The target is an HTH domain-containing protein from Chitinophaga.

Target sequence, possibly a single domain: MSREIFHRIQRIDYFIRIKNTGTPAELAEKIGICERSVYLYLNIMKELGAPIKFSNSRQSYYYDEDGSFMMAFHPKCNVTTRL

Starting nanobody, numbered sequentially along its chain: QVQLQESGGGLVQAGGSLRLSCAASGNIREILYSGWYRQAPGKEREFVASIDIDGITNYADSVKGRFTISRDNAKNTVYLQMNSLKPEDTAVYYCAVLVLYRDSPDYVYVYWGQGTQVTVSS

The two are predicted to dock like this:
Amino acid sequence: MSREIFHRIQRIDYFIRIKNTGTPAELAEKIGICERSVYLYLNIMKELGAPIKFSNSRQSYYYDEDGSFMMAFHPKCNVTTRL
Amino acid sequence: QVQLQESGGGLVQAGGSLRLSCAASGNIREILYSGWYRQAPGKEREFVASIDIDGITNYADSVKGRFTISRDNAKNTVYLQMNSLKPEDTAVYYCAVLVLYRDSPDYVYVYWGQGTQVTVSS
Repeated sequence: MSREIFHRIQRIDYFIRIKNTGTPAELAEKIGICERSVYLYLNIMKELGAPIKFSNSRQSYYYDEDGSFMMAFHPKCNVTTRL
Repeated sequence: QVQLQESGGGLVQAGGSLRLSCAASGNIREILYSGWYRQAPGKEREFVASIDIDGITNYADSVKGRFTISRDNAKNTVYLQMNSLKPEDTAVYYCAVLVLYRDSPDYVYVYWGQGTQVTVSS
């Protein structure tokens, strides 16, 4: 049960990274949860620093900078460390 | 429903150590994630360290090797051991806890502490 919540967030992170979430209702269907839970998980991710935005033209959520979510957002670094 | 009690902050000289604590109580079936964040004046809140339900830890690059996150599951308490403190570590430190409520998997929420000040003098 507790690990299932991690897996749901990891799957949401994956779909956001590839820009293939769809609308909130479509993402709910992909994950197998209700739409209310999608908003709950997205809010948790945003509170923990994920730069999530929605694109009407792509019909998808996306990260406003490159990175991934592992219960905290970890931006990717270039060969030169960011300040 | 869930209460967080932070402690351990204060004033310390550069090179010194502090141990922060964040104790959670209330309607808790399981803590899925515990983390520490900090915010210096005029800056955005930044990630410091985290520990998940499997005990896997992550650290911001700026604190790796100096800070250690740990937990005591019996007390629902997470700790941040901060060694080799620098003036740039001066900030308000917040714990964040992702809590699963007793009733269902749909009852999961993030709780934040009120913050504890850490000041590192040169």

All structures and effects on binding described here were computed, and none was measured.

## Variant 1: positions 33 and 58

The binder received Tyr33→Asn in CDR1 and Asn58→Leu in CDR2. Neither old residue had known partners, because the starting design could not be placed reliably on the target. In silico, affinity declined relative to the start. The variant's placement was also uncertain, so no structural reason could be given, and the start remained the running best.

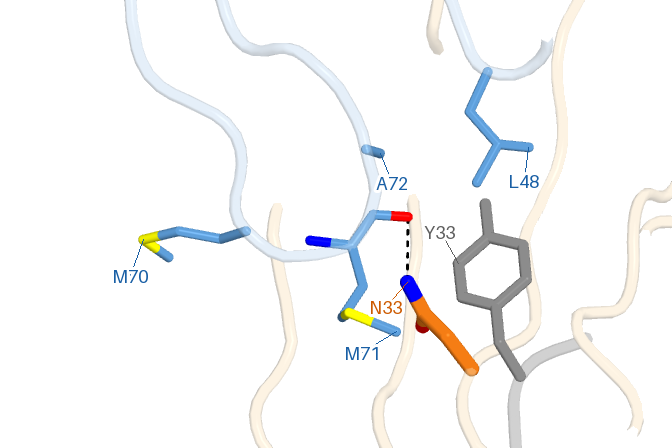
Tyr33→Asn with target Leu48, Met70, Met71 and Ala72, showing the old side chain in gray, the new in orange and the target's residues in blue. In every panel, a dashed line is a polar contact in that particular model; the description keeps to bonds found in a majority of the models.

## Variant 2: positions 53 and 110

Ile53→His in CDR2 was paired with Val110→Arg in CDR3, again with no dependable contacts to begin from. As a result of these edits, predicted affinity decreased. Both swapped an aliphatic side chain for a polar one, but the binding mode stayed unresolved and the loss unexplained. Neither was kept.

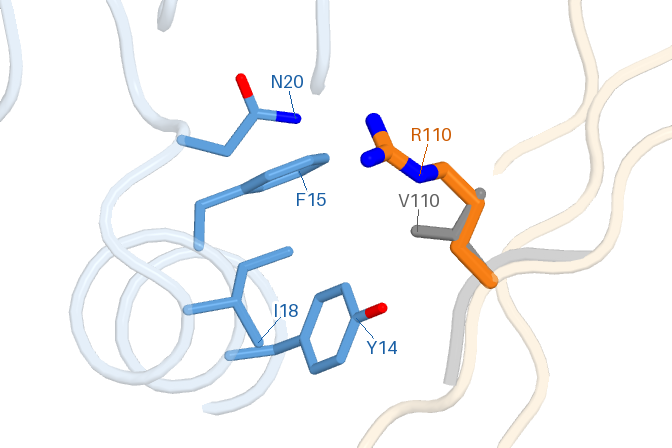
Val110→Arg with target Tyr14, Phe15, Ile18 and Asn20, the old binder laid onto the new pose.

## Variant 3: positions 32 and 109

The edits were Leu32→Ile in CDR1 and Tyr109→Ser in CDR3, both at residues with no established partners. The predicted call was better, and this became the running best.

A credible pose emerged, with Ile32 against target Ile5 and Phe6, a hydrophobic helical patch suited to an aliphatic side chain. Ser109 made no consistent contact, though removing the tyrosine may have helped indirectly. The gain could not be assigned to either edit alone.

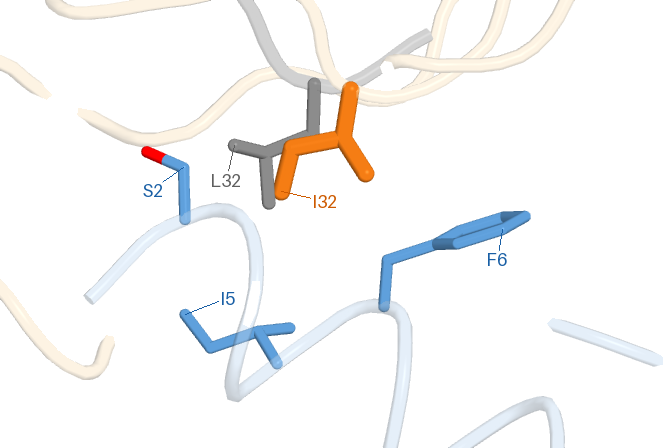
Leu32→Ile with target Ser2, Ile5 and Phe6.

## Variant 4: positions 100 and 110

Leu100→Tyr and Val110→Thr both altered CDR3. Leu100 had touched target Ser2, while Val110 had rested on target Ile44, Glu47 and Leu48. In silico, affinity fell below that of the running best, and the edits were dropped.

In a shifted pose, Tyr100 reached target Met1, Ser2 and Ile5. Thr110 hydrogen-bonded to target Glu47 but left Ile44 and Leu48, and framework Tyr37 lost its hydrogen bond to the target's Leu48 backbone. The new polar contact probably did not repay the lost hydrophobic ones.

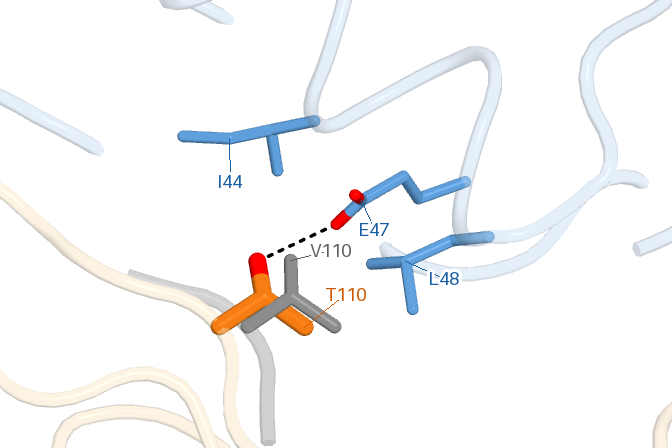
Val110→Thr with target Ile44, Glu47 and Leu48.

## Variant 5: positions 32 and 100

Ile32→Leu changed the residue lying against target Ile5 and Phe6, and Leu100→Val shortened the one touching target Ser2. With these edits, predicted affinity held, and the running best stood.

The binder moved, bringing Leu32 to target Ser2 and Ile5, and Val100 to Ile5. That surface apparently accepted more than one arrangement of aliphatic side chains.

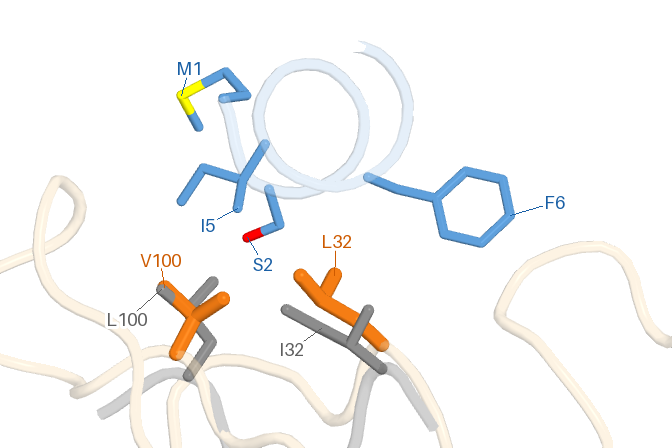
Ile32→Leu and Leu100→Val with target Met1, Ser2, Ile5 and Phe6.

## Variant 6: positions 98 and 105

Leu98→Gly and Pro105→Val were made in CDR3. Leu98 had leaned on target Ile44, whereas Pro105 had only grazed target Met1 and Ile5. The computed call was far worse, and neither edit was retained.

The variant could no longer be placed reliably. Glycine removed a hydrophobic side chain, and both edits may have loosened the loop, since glycine adds backbone freedom and proline restricts it.

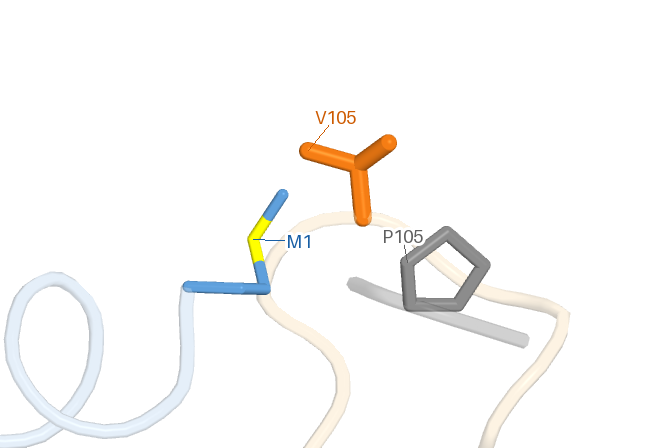
Pro105→Val with target Met1, the variant laid onto the earlier design's pose.

## Variant 7: positions 32 and 52

Ile32→Leu was combined with Asp52→Trp in CDR2. Ile32 had contacted target Ile5 and Phe6, and Asp52 had also sat against Phe6. In silico, affinity improved greatly, making this the running best.

Leu32 kept target Ile5, and Trp52 lay against target Phe6. As the pose shifted, binder Asp54 traded a salt bridge with target Arg3 for contact with Phe6, and framework Trp112 gained a hydrogen bond to target Glu47. An indole should suit an aromatic neighbour better than a carboxylate does. Trp52 was therefore the likelier contributor, although it was not tested alone.

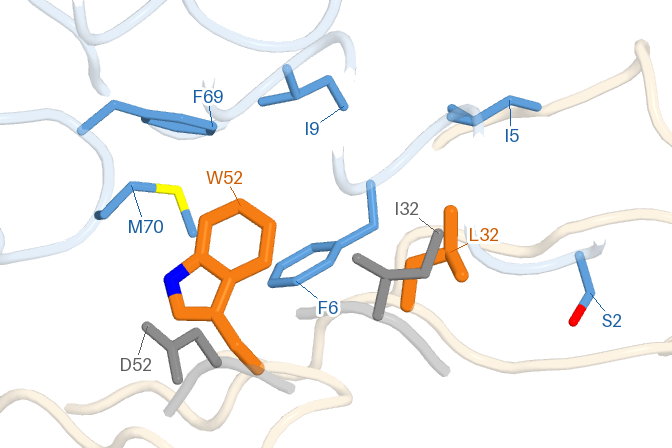
Ile32→Leu and Asp52→Trp with target Ser2, Ile5, Phe6, Ile9, Phe69 and Met70.

## Variant 8: positions 33 and 100

Tyr33→Arg replaced a ring resting on target Leu48, and Leu100→His replaced a side chain touching target Ser2. As a result, predicted affinity decreased sharply, and both edits were discarded.

No trustworthy pose remained. A charge beside target Leu48 and a polar ring near the target's first helix were both plausible liabilities, but their effects could not be separated.

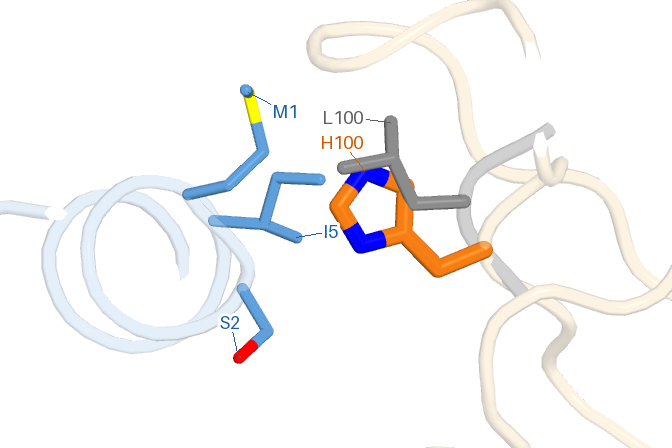
Leu100→His with target Met1, Ser2 and Ile5.

## Variant 9: positions 30 and 32

CDR1 received Glu30→His and Leu32→Ile. Glu30 had hydrogen-bonded to target Ser2, and Leu32 had touched target Ile5. The predicted call was better, and the variant took over as the running best.

His30 lay against target Ser2, while Ile32 covered both Ser2 and Ile5. In the adjusted pose, binder Trp52 gained target Ile9, and binder Leu100 moved from Ser2 to Met1 and Ile5. Fuller coverage of this hydrophobic face may have outweighed the lost hydrogen bond.

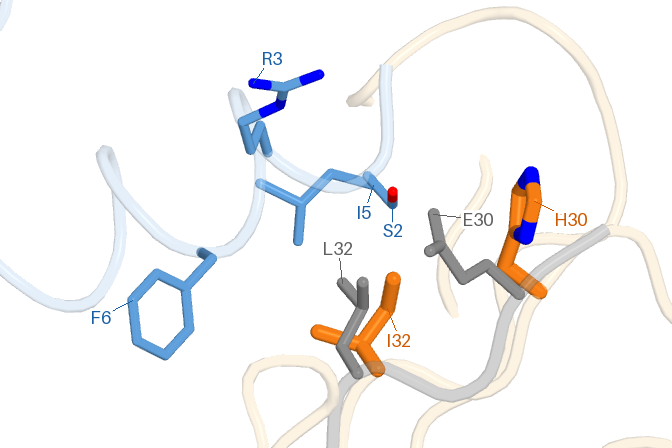
Glu30→His and Leu32→Ile with target Ser2, Arg3, Ile5 and Phe6.

## Variant 10: positions 53 and 100

Ile53→Tyr enlarged a residue that had just brushed target Ser2 and Phe6. Leu100→Val trimmed one that had contacted target Met1 and Ile5. In silico, affinity was on par with the running best, which stayed in place.

Tyr53 spread over target Ser2, Arg3 and Phe6, but Val100 kept only Met1, and binder Asp54 left Phe6. The gains and losses may have cancelled.

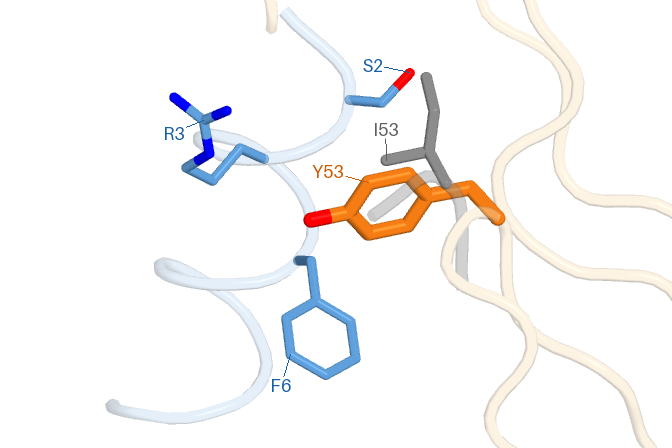
Ile53→Tyr with target Ser2, Arg3 and Phe6.

## Variant 11: positions 33 and 58

The edits were Tyr33→Leu and Asn58→Trp. Tyr33 had rested on target Leu48, and Asn58 had hydrogen-bonded to the backbone of target Met70. As a result of the pair, modelled affinity decreased, so it was not adopted.

Leu33 scarcely reached target Leu48 and Met71. Trp58 touched target Met70 and His74 without the backbone bond, and binder Trp52 lost target Phe69. Hydrophobicity alone seemed a poor substitute for the tyrosine's reach and the asparagine's well-placed amide.

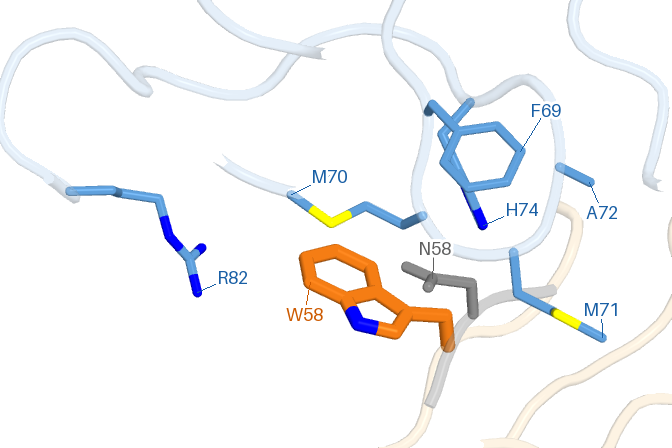
Asn58→Trp with target Phe69, Met70, Met71, Ala72 and His74.

## Variant 12: positions 52 and 104

Trp52→Arg was paired with Ser104→Asn in CDR3. Trp52 had spanned target Phe6, Ile9, Phe69 and Met70, while Ser104 had had only a glancing contact with target Met1. The computed call was worse, and the running best was unchanged.

Asn104 remained just as peripheral. Arg52 retained only target Phe6, and the pose slipped, breaking binder Tyr37's bond to the target's Leu48 backbone. The likelier cause was that a flexible, charged side chain could not cover the nonpolar patch as the indole had.

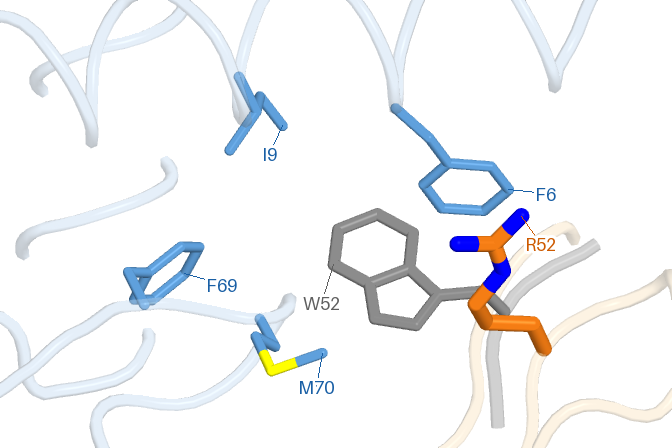
Trp52→Arg with target Phe6, Ile9, Phe69 and Met70.

## Variant 13: positions 30 and 106

His30→Gln changed the residue against target Ser2. Asp106→Gly removed a CDR3 side chain from a position that had formed a salt bridge with target Arg8 and a hydrogen bond to target Ser37. In silico, affinity declined relative to the running best, and the edits were set aside.

Gln30 still met target Ser2, but Gly106 merely skimmed target Met1 and Ile5. Neighbouring Pro105 also lost target Met1, Glu4 and Arg8, suggesting that the aspartate had anchored this stretch of loop.

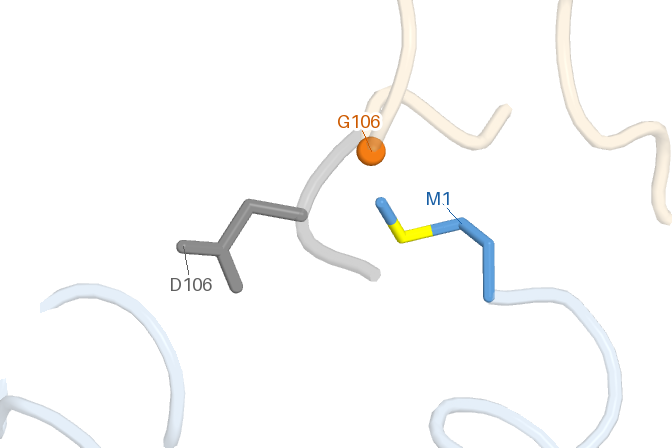
Asp106→Gly with target Met1, the old binder laid onto the new pose.

## Variant 14: positions 58 and 105

Asn58→Tyr replaced the partner of the target's Met70 backbone. Pro105→Glu replaced a residue nestled against target Met1, Glu4, Ile5 and Arg8, with a backbone hydrogen bond to target Tyr41. With these edits, predicted affinity decreased, and neither was carried forward.

Tyr58 touched target Met70 and Met71 without the hydrogen bond. Glu105 kept target Met1 and formed a salt bridge with Arg8, but binder Asp106 lost its own. The glutamate appeared to take over an existing charge pair while giving up most of the proline's fit.

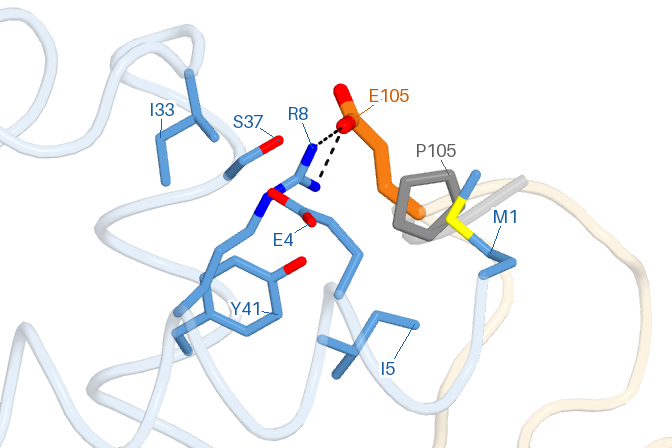
Pro105→Glu with target Met1, Glu4, Ile5, Arg8, Ser37 and Tyr41.

## Variant 15: positions 52 and 105

Trp52→Gln was combined with Pro105→Glu. Trp52 had covered target Phe6, Ile9, Phe69 and Met70, and Pro105 had engaged target Met1, Glu4, Ile5, Arg8 and Tyr41. The predicted call was far worse, and the variant was dropped.

Gln52 held only target Phe6. Glu105 touched target Ile5 and again paired with Arg8 at the expense of binder Asp106. Weakening CDR2 and CDR3 contacts together probably accounted for the size of the decline.

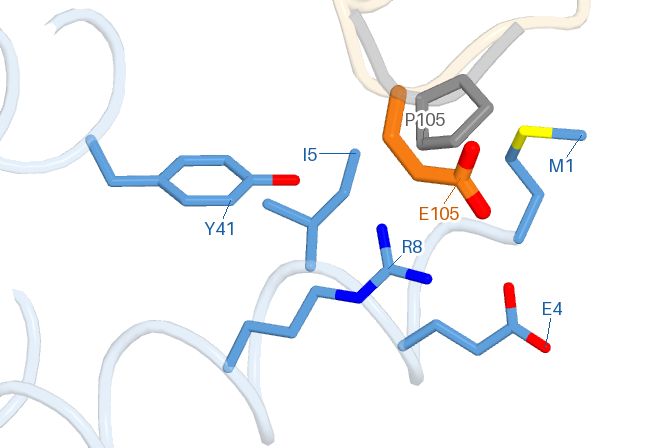
Pro105→Glu with target Met1, Glu4, Ile5, Arg8 and Tyr41.

## Variant 16: positions 108 and 110

Val108→Pro and Val110→Leu altered neighbouring CDR3 contacts. Val108 had bridged target Ile5, Leu40 and Ile44, and Val110 had lain on target Ile44, Glu47 and Leu48. In silico, affinity fell far below that of the running best, which was retained.

Pro108 kept only target Ile5, and Leu110 only Glu47 and Leu48, so both left Ile44. Binder Pro105 also lost target Glu4 and Arg8. Both replacements were nonpolar, which pointed to shape or backbone geometry as the problem.

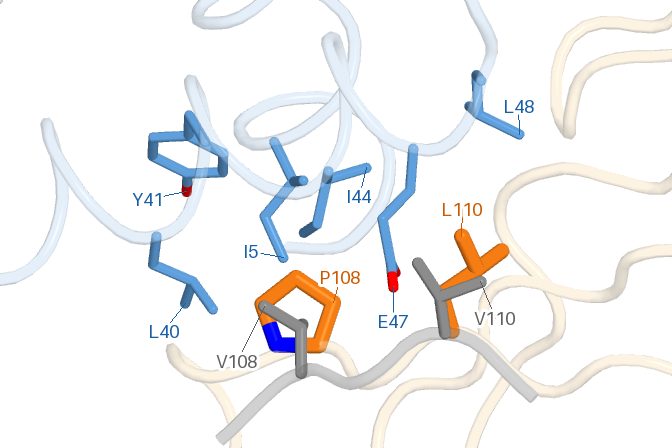
Val108→Pro and Val110→Leu with target Ile5, Leu40, Tyr41, Ile44, Glu47 and Leu48.

## Variant 17: positions 30 and 52

His30→Glu changed the residue beside target Ser2, and Trp52→Asn changed the one across target Phe6, Ile9, Phe69 and Met70. As a result, predicted affinity decreased steeply, and the edits were not kept.

Glu30 regained its hydrogen bond to target Ser2, but Asn52 reached only Phe6, and binder Leu100 lost target Met1 and Ile5. As with arginine and glutamine, a polar residue at 52 seemed unable to stand in for tryptophan.

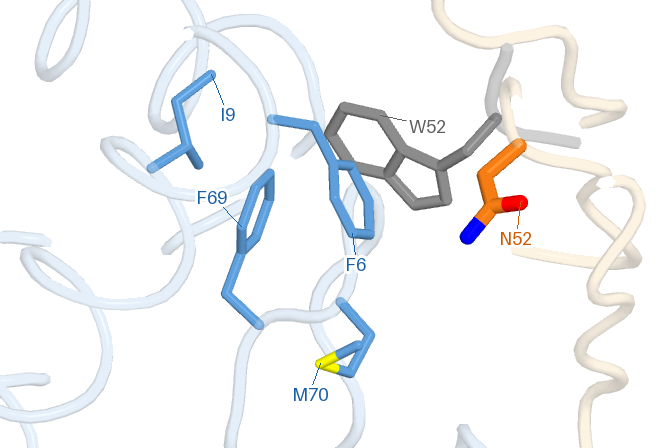
Trp52→Asn with target Phe6, Ile9, Phe69 and Met70.

## The best design and what the predictions favor

Variant 9 was the best overall, with a confidently modelled interface and far better predicted binding than the start. It carried Glu30→His, Leu32→Ile, Asp52→Trp and Tyr109→Ser.

Final sequence: QVQLQESGGGLVQAGGSLRLSCAASGNIRHIIYSGWYRQAPGKEREFVASIWIDGITNYADSVKGRFTISRDNAKNTVYLQMNSLKPEDTAVYYCAVLVLYRDSPDYVSVYWGQGTQVTVSS

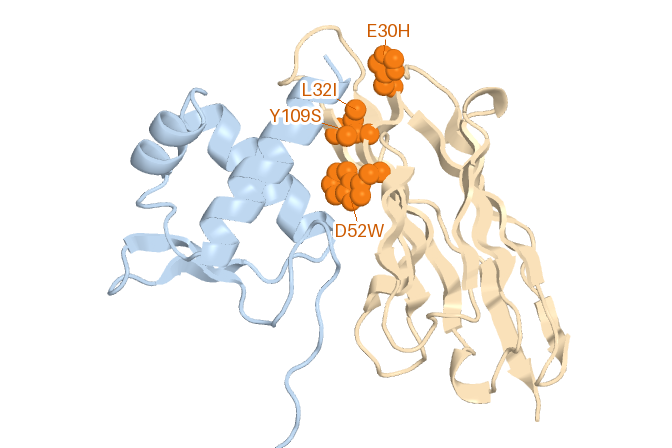
The whole final complex, with the target in pale blue, the binder in pale orange and side chains that differ from the start as orange spheres.

Because edits came in pairs, the preferences at single positions remain inferences. The predictions favored a large aromatic at binder position 52, covering target Phe6, Ile9, Phe69 and Met70. They favored aliphatic residues at 32 and 100 around target Met1, Ser2 and Ile5, with His30 alongside and some latitude among branched side chains. Along the target's helix from Leu40 to Leu48, they favored Leu98, the compact Val108 and Val110, and the ring of Tyr33.

The favored polar contacts were binder Asp106 with target Arg8 and Ser37, Asn58 with the Met70 backbone, Tyr37 with the Leu48 backbone, and Trp112 with Glu47. Binder Pro105 supplied both a close fit and a backbone bond to target Tyr41.

The predictions argued against polar residues at binder position 52, bulky rings at 58, glycine at 98 or 106, and a second acid at 105 competing for target Arg8. They also disfavored uncovering target Ile44, or trading hydrophobic fit for a lone hydrogen bond.